# An antibody Fv against a YolD-like protein

A glutamate in one of the target's loops lay within reach of both chains of the starting antibody, amid a patch rich in arginine and lysine. The target was a YolD-like family protein from Turicimonas muris, possibly a single domain of it.

Target sequence: MTGYEDAVKEASRFVAEKPLLDDHEVERINQILRDAIEFDDAVDLIIFEPDLHKSGGRVSRVTSRIKKIDETERKLVLENGRQIILENIIGIKTEDSSLDQVPW

Starting Fv: VH: QVQLQQSGAELVKPGASVKLSCTPSGFTLTNLEVQWVKQRPEQGLEWIGRIDPKDGDTKYDPKFQGKATITADTSSNTAYLQLSSLTSEDTAVYYCASTNDSDNSLNVFYYWGQGTTVTVSS VL: DIEMTQSPSSLGVSVGEKVTMSCKSSQNLLDSLDNINFLAWYQQKPGQSPKLLIYWASTRASGVPDRFTGTGSGTDFTLTISSVKAEDLAVYYCQQSLISPYTFGAGTKLELK

Predicted structure:
Amino acid sequence: MTGYEDAVKEASRFVAEKPLLDDHEVERINQILRDAIEFDDAVDLIIFEPDLHKSGGRVSRVTSRIKKIDETERKLVLENGRQIILENIIGIKTEDSSLDQVPW
Amino acid sequence: QVQLQQSGAELVKPGASVKLSCTPSGFTLTNLEVQWVKQRPEQGLEWIGRIDPKDGDTKYDPKFQGKATITADTSSNTAYLQLSSLTSEDTAVYYCASTNDSDNSLNVFYYWGQGTTVTVSS
Amino acid sequence: DIEMTQSPSSLGVSVGEKVTMSCKSSQNLLDSLDNINFLAWYQQKPGQSPKLLIYWASTRASGVPDRFTGTGSGTDFTLTISSVKAEDLAVYYCQQSLISPYTFGAGTKLELK
């Protein structure tokens, strides 16, 4: 029984196509990132991780404060040192209450 | 037993300032991220803030902004916590703590100093 | 700030007993990108500094005996001592390290009967 339940949860993991963001949503994300750095706010990032072998990928959620944007490498540096490719950020929310809304 | 050596006990008057030190033994300070934690008598633990000695980046609990200043001196291999405008509420044991290795530990407080007791009395 | 709630506040136990204690966070501590729960457990014996027992919810720190087990994910976490020894008399603290300020629970005091 336990093994069946674990397998069902793993099967709910998505291999999604990368969402296309219009210019408005890209600018909204950029503004929220700039504000989060300036005001030291935590943000909830929705990240598309491309699959190594096929088109599409996995969607993941990260909550963090932002240390800086590395313009040269085009990466976001999180408070704990984790680095995220800017192009892979497909969504953002401010404030932490959204953590418990992740469907999986 | 401890790999972080902290400075000795302090007895200070209200309104004064005190500067506490934390020196790793056998480690280079720049390989660590140094955390400071307060423990009042018979109370729990409060995170004060931290410093990354490589670039001097600091972060504080808002409750301690204006009270605490965290610095690092790489030439003396020592991190510091300065407490200003001391009151009786600052009477506590102050610990430094640090990570085990580079950033693979991700905010894990592996090493703790022995603590420094600060007593604020008139 | 993420609030950490520990229960019970104290436990009286006999040597050899199995004990469990709870830690609950006001926010989800699981980072799904790295699949890490940013939750640690510390032991503080009388007159000593805290000692790391468990990090990432379930990983034992070096030198920590097998009788200490961390379980849980998300917002609900448990520390289990499978067979208490006299040397385990201490206060046990949980701590979240996902988002600063890195907050601690109020502790669970383990006392021998």

That glutamate was E79. Numbering runs sequentially along each chain rather than following an antibody scheme. Nothing was measured: the structures were predictions, and each substitution was judged by a model's assessment of the interface. Every candidate was built from the reference, the best design up to that point, and compared with it.

## Light CDR3 and the lysine beside heavy CDR2

The first candidate, light I99L, changed an isoleucine resting against target A42, T63 and R65. It ranked better and became the reference. Leucine kept A42 and T63 and exchanged R65 for S64, so branching farther from the backbone probably suited this surface.

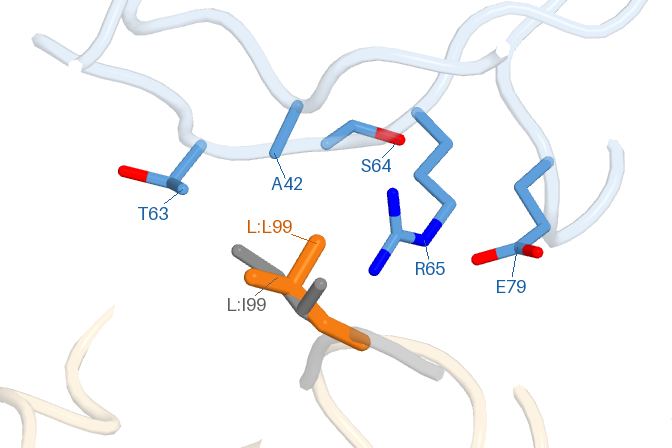
Light I99L near target A42, T63, S64 and R65, with the old side chain gray, the new orange and target residues blue. In every panel, a dashed line is a polar contact in that particular model; only those that persist from model to model count as bonds in the text.

Heavy D57V replaced a CDR2 aspartate lying against target K67. This candidate ranked far worse, and the model could not place it reliably. Valine's short, branched, nonpolar side chain may be a poor neighbor for the lysine.

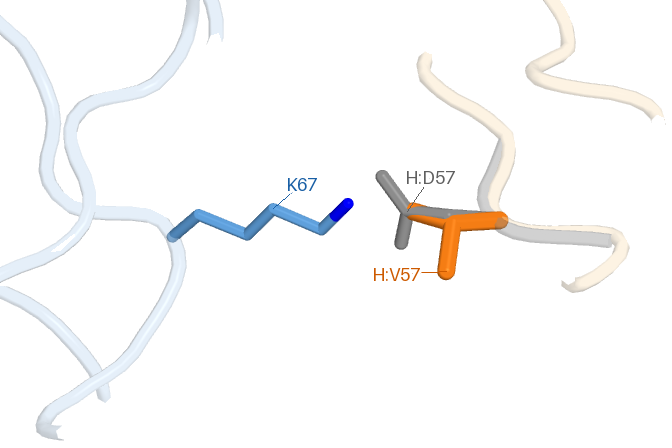
Heavy D57V beside target K67, overlaid on the reference pose.

## The light-chain serines

Light L30T/S32R altered CDR1, where L30 had no consistent target partner and S32 hydrogen-bonded to the backbone of target R61. The pair ranked worse. Arginine leaned on target A11 and R61 without those bonds, T30 found no partner, and light L33 left target S60. Losing the backbone pairing was a plausible cause, though neither substitution was tested alone.

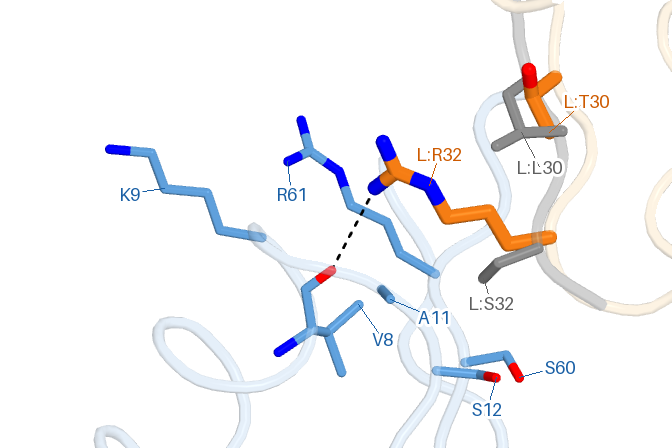
Light L30T/S32R near target A11, S12, S60 and R61.

In CDR3, light S100N changed a serine that hydrogen-bonded to target R65 and E79, with backbone bonds to both as well. The ranking fell steeply, and no dependable pose emerged. Asparagine is also polar, but was perhaps too large for this network.

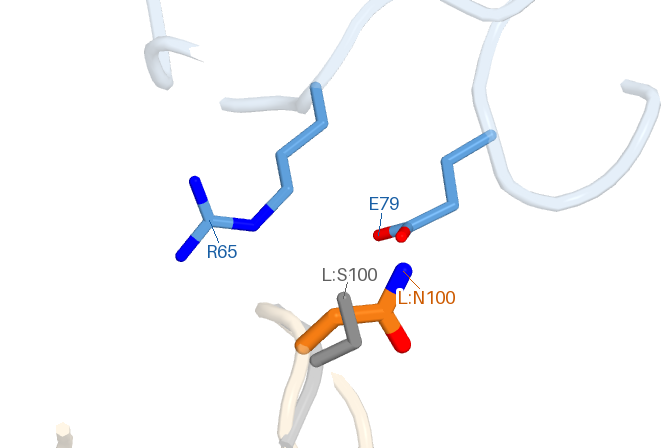
Light S100N with target R65 and E79, overlaid on the reference pose.

## The heavy-chain side

Heavy R50K/D55N changed an arginine that grazed target E79 and an aspartate that formed a salt bridge with target K67. It ranked worse. Neither new residue held a contact, heavy D57 left K67, and light S100 lost its backbone bond to E79. Removing the charge opposite K67 may have loosened this side, although R50K could share responsibility.

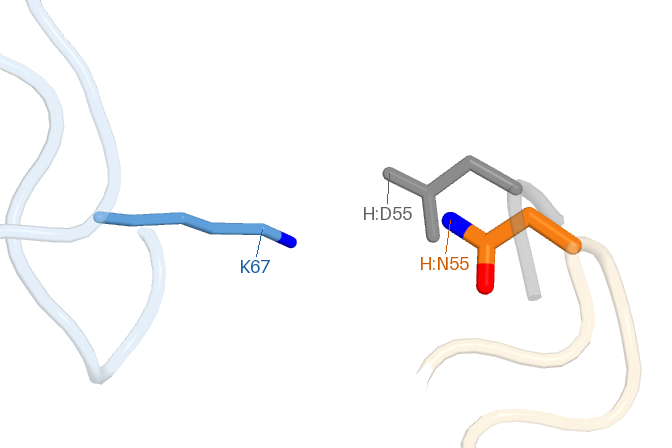
Heavy D55N beside target K67.

Next came heavy E33F/D57Y, at a CDR1 glutamate with no regular partner and the aspartate against target K67. This candidate ranked better and took over as the reference. F33 settled against target N80, Y57 stayed on K67, and heavy R50 gained a hydrogen bond to the backbone of target E79. Aromatic rings offer broad surfaces to amides and lysine chains, which might explain the gain, but the two effects were not separated.

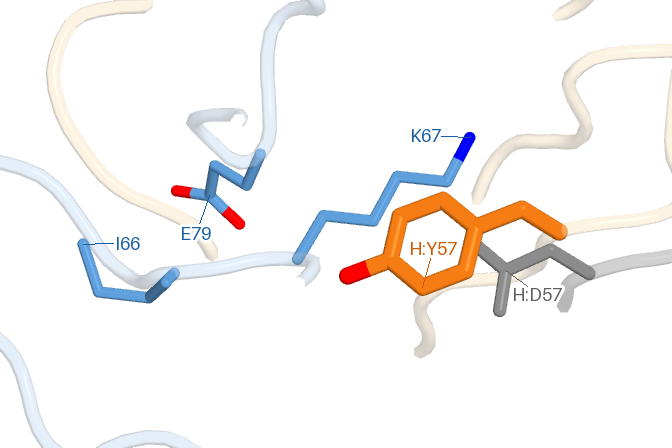
Heavy D57Y near target I66, K67 and E79.

## Around the target's loops

Light F38G removed a CDR1 ring that only brushed target N80 and R82. The candidate ranked far worse. Glycine touched nothing, and heavy F33 lost N80, which heavy L106 now met. The ring may have supported neighboring loops, a role its faint target contacts would not reveal.

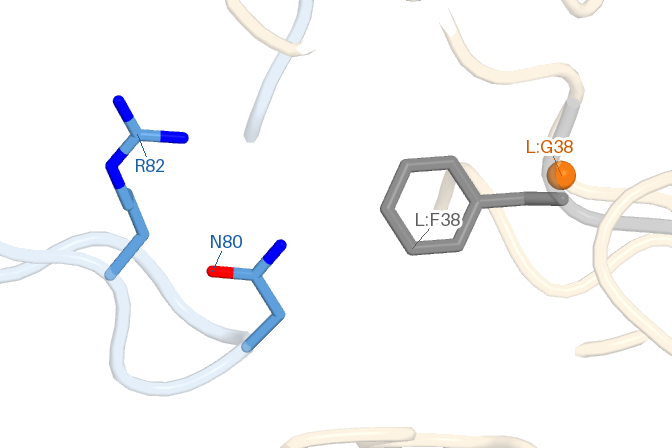
Light F38G near target N80 and R82.

Heavy Y57E put an acid in place of the tyrosine against target K67. The ranking held about level, and the reference stayed. Glutamate still lay along K67 and heavy D55 gained a salt bridge to target K68, while the bridges from heavy K59 to target E79 and light D31 to target R82 disappeared. A ring was apparently unnecessary here.

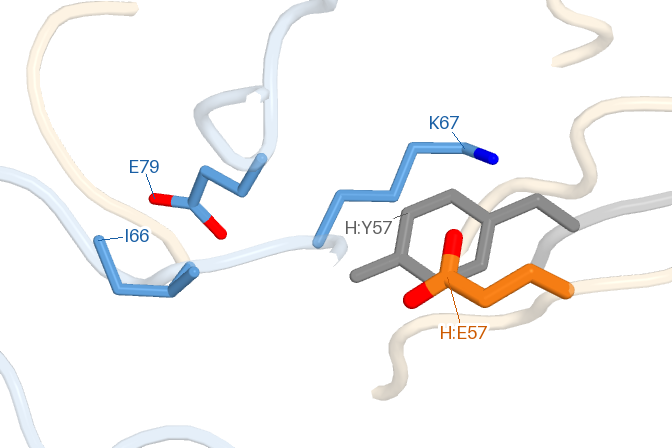
Heavy Y57E near target I66, K67 and E79.

Light S100K returned to the serine bonded to target R65 and E79. It ranked far worse, leaving the binding pose uncertain. Lysine might have paired with E79 but could also repel R65. As with asparagine, excess size was a likely problem.

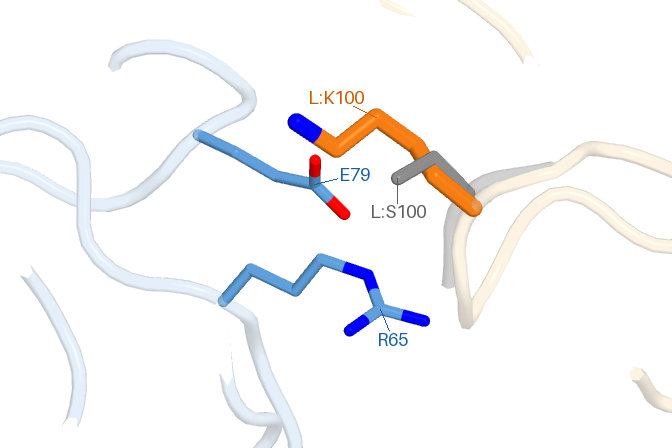
Light S100K with target R65 and E79, overlaid on the reference pose.

## Light CDR1 and the target's strands

Light S32R/L99V changed two contact residues: S32 bonded to the backbone of target R61 and touched target A11 and S12, while L99 covered target A42, T63 and S64. The combination ranked worse. Arginine only skimmed target E49, S60 and R61, valine touched just R65, and heavy K59 lost its bridge to target E79. Either the missing backbone bonds or valine's shorter reach could have been responsible.

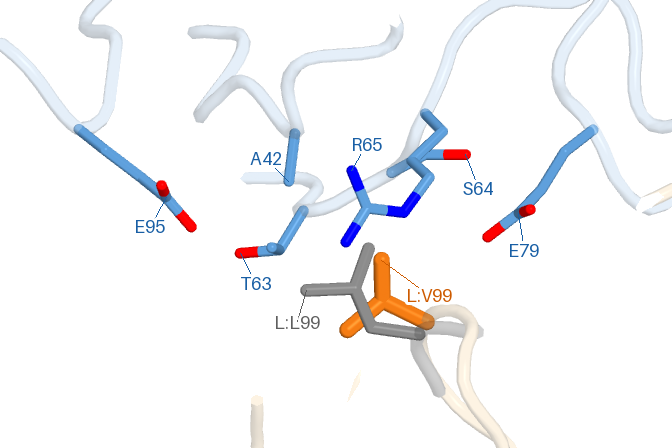
Light L99V near target A42, T63, S64 and R65.

Light F38Y added a hydroxyl to the ring at the edge of target N80 and R82. A worse ranking followed. Tyrosine hydrogen-bonded to R82, but light L33 shifted from target S60 and V62 toward R82, and heavy F33 again lost N80. The new bond seemed to cost more in surrounding fit than it returned.

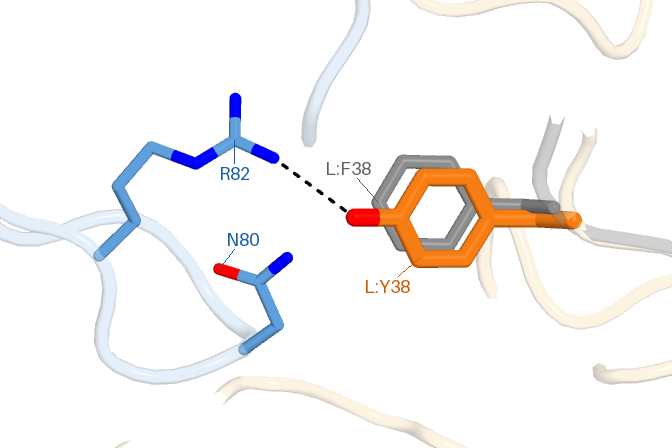
Light F38Y near target N80 and R82.

With light D31S, an aspartate salt-bridged to target R82 became serine. The ranking was essentially unchanged. Serine lightly touched target R61 and V62, while light L33 left target S60 but gained I47, R82 and a backbone bond to R61. These contacts may have compensated for the bridge.

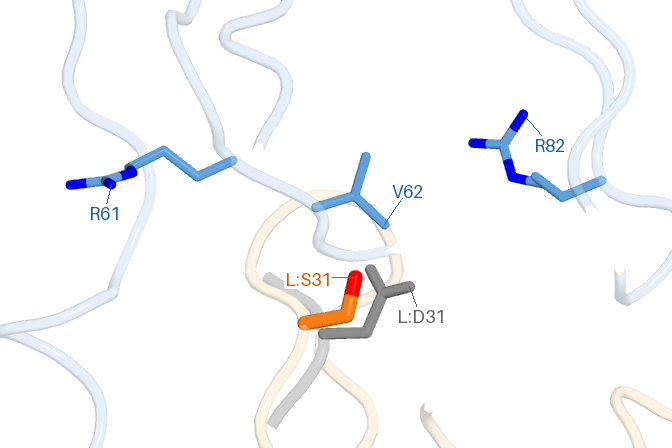
Light D31S near target R61, V62 and R82.

## Where the two chains meet the target

Heavy F33E/R50T replaced the ring on target N80 and the arginine bonded to the backbone of target E79. It ranked worse than the reference. Neither replacement kept a contact, suggesting that at least one of these holds on the loop mattered.

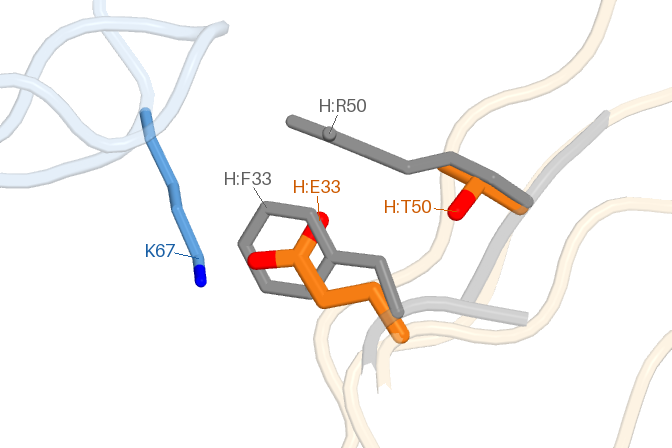
Heavy F33E/R50T with target K67, the old binder overlaid on the new pose.

Heavy Y57V/light L99Q changed the residue against target K67 and the one covering target A42, T63 and S64. This candidate ranked far worse and could not be positioned with confidence. Valine at heavy 57 had already fared badly alone, so the cost of a polar glutamine at light 99 remained unknown.

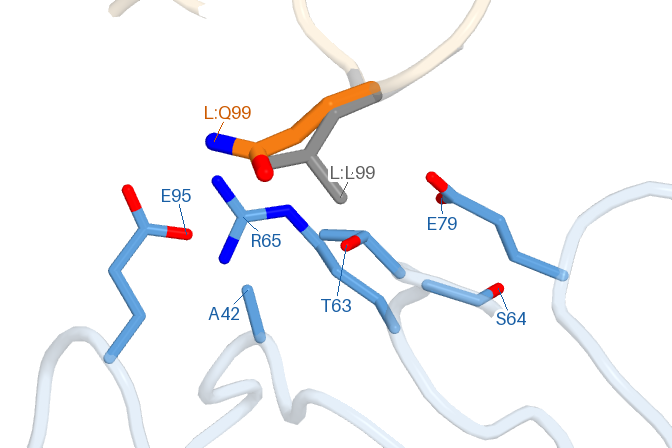
Light L99Q near target A42, T63 and S64, overlaid on the reference pose.

## The light chain's periphery and CDR3

Light L30T/F38M replaced two glancing contacts, L30 with target E10 and F38 with target N80 and R82. The result ranked worse. Neither new side chain engaged the target consistently. Flexible methionine may have been a poor substitute for the ring, though L30T could have contributed.

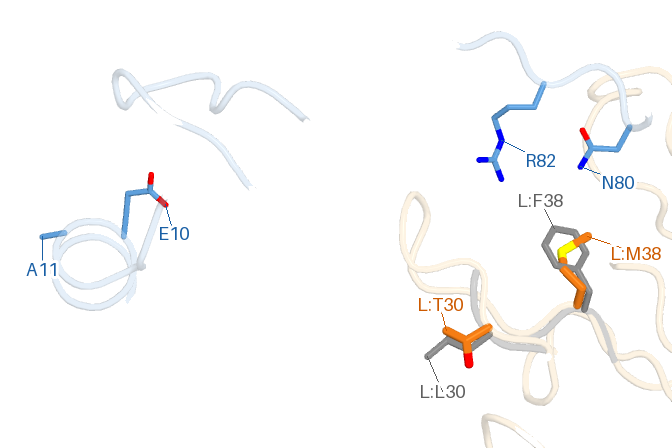
Light L30T/F38M near target E10, A11, N80 and R82.

Light L98M changed a CDR3 leucine at the fringe of target T63 and E79. It ranked about the same and was not carried forward. Methionine sat more fully against T63 while heavy K59 lost its bridge to E79, possibly an even trade.

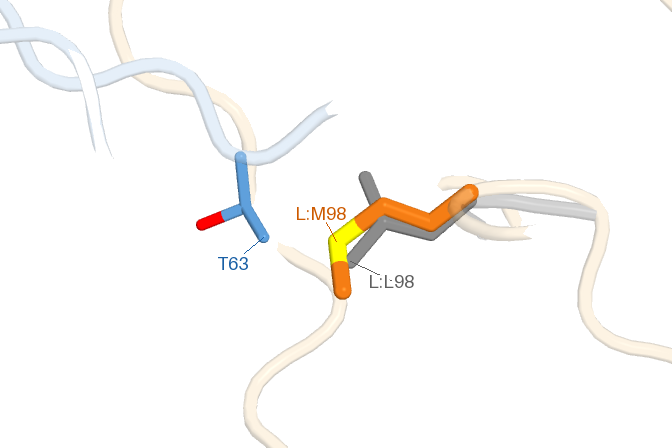
Light L98M beside target T63.

Light L30K introduced a positive charge where leucine just reached target E10. The ranking hardly moved. Lysine formed no lasting contact, consistent with a peripheral position, although light D31 now met target V62, and light F38 and heavy L106 met target R82.

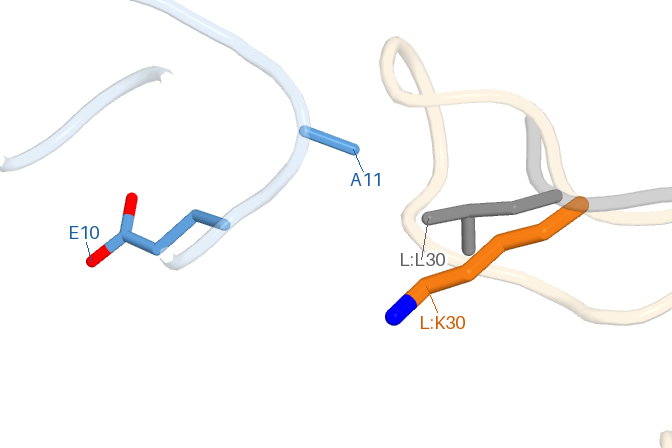
Light L30K near target E10 and A11.

Light L98W/L99F enlarged both the leucine skirting target T63 and E79 and the one covering target A42, T63 and S64. It ranked far worse, with no trustworthy pose. Two adjacent rings probably crowded the loop beside light S100, though either might have sufficed.

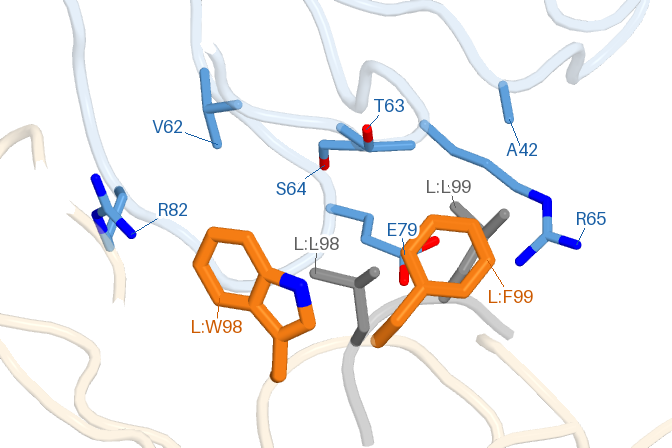
Light L98W/L99F near target A42, T63, R65 and E79, with the main target residues of the patch drawn.

## What the target wants

The best design carried light I99L and heavy E33F/D57Y. It ranked far better than the start, and its predicted interface was moderately confident.

Final Fv: VH: QVQLQQSGAELVKPGASVKLSCTPSGFTLTNLFVQWVKQRPEQGLEWIGRIDPKDGYTKYDPKFQGKATITADTSSNTAYLQLSSLTSEDTAVYYCASTNDSDNSLNVFYYWGQGTTVTVSS VL: DIEMTQSPSSLGVSVGEKVTMSCKSSQNLLDSLDNINFLAWYQQKPGQSPKLLIYWASTRASGVPDRFTGTGSGTDFTLTISSVKAEDLAVYYCQQSLLSPYTFGAGTKLELK

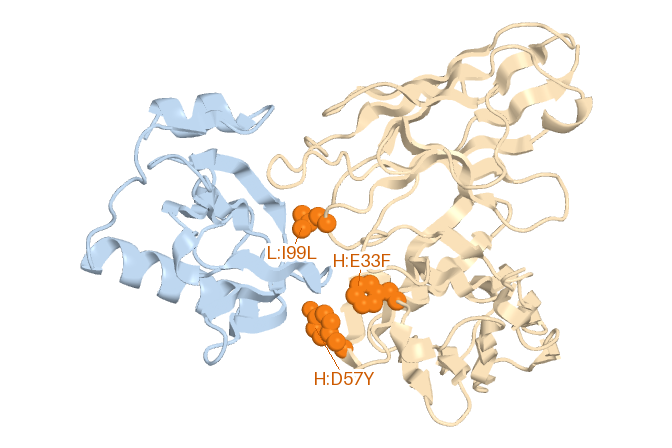
The final complex, target pale blue and binder pale orange, with side chains that differ from the start as orange spheres.

On the light chain, the predictions favored a small hydrogen-bonding serine at 100 for target R65 and E79, and leucine at 99 over target A42, T63 and S64. They favored phenylalanine at 38 and, less certainly, serine at 32 against the backbone of target R61. Light L33 on the target's strands and light D34 opposite target R82 were never varied, while light 30, 31 and 98 each tolerated a change.

On the heavy chain, they favored F33 on target N80, R50 at the backbone of target E79 and an acidic D55 facing target K67, although each was tested only in combination. Heavy 57 accepted tyrosine or glutamate beside K67.

The predictions argued against valine at heavy 57, larger residues at light 100, paired aromatics at light 98 and 99, and removing or extending the ring at light 38.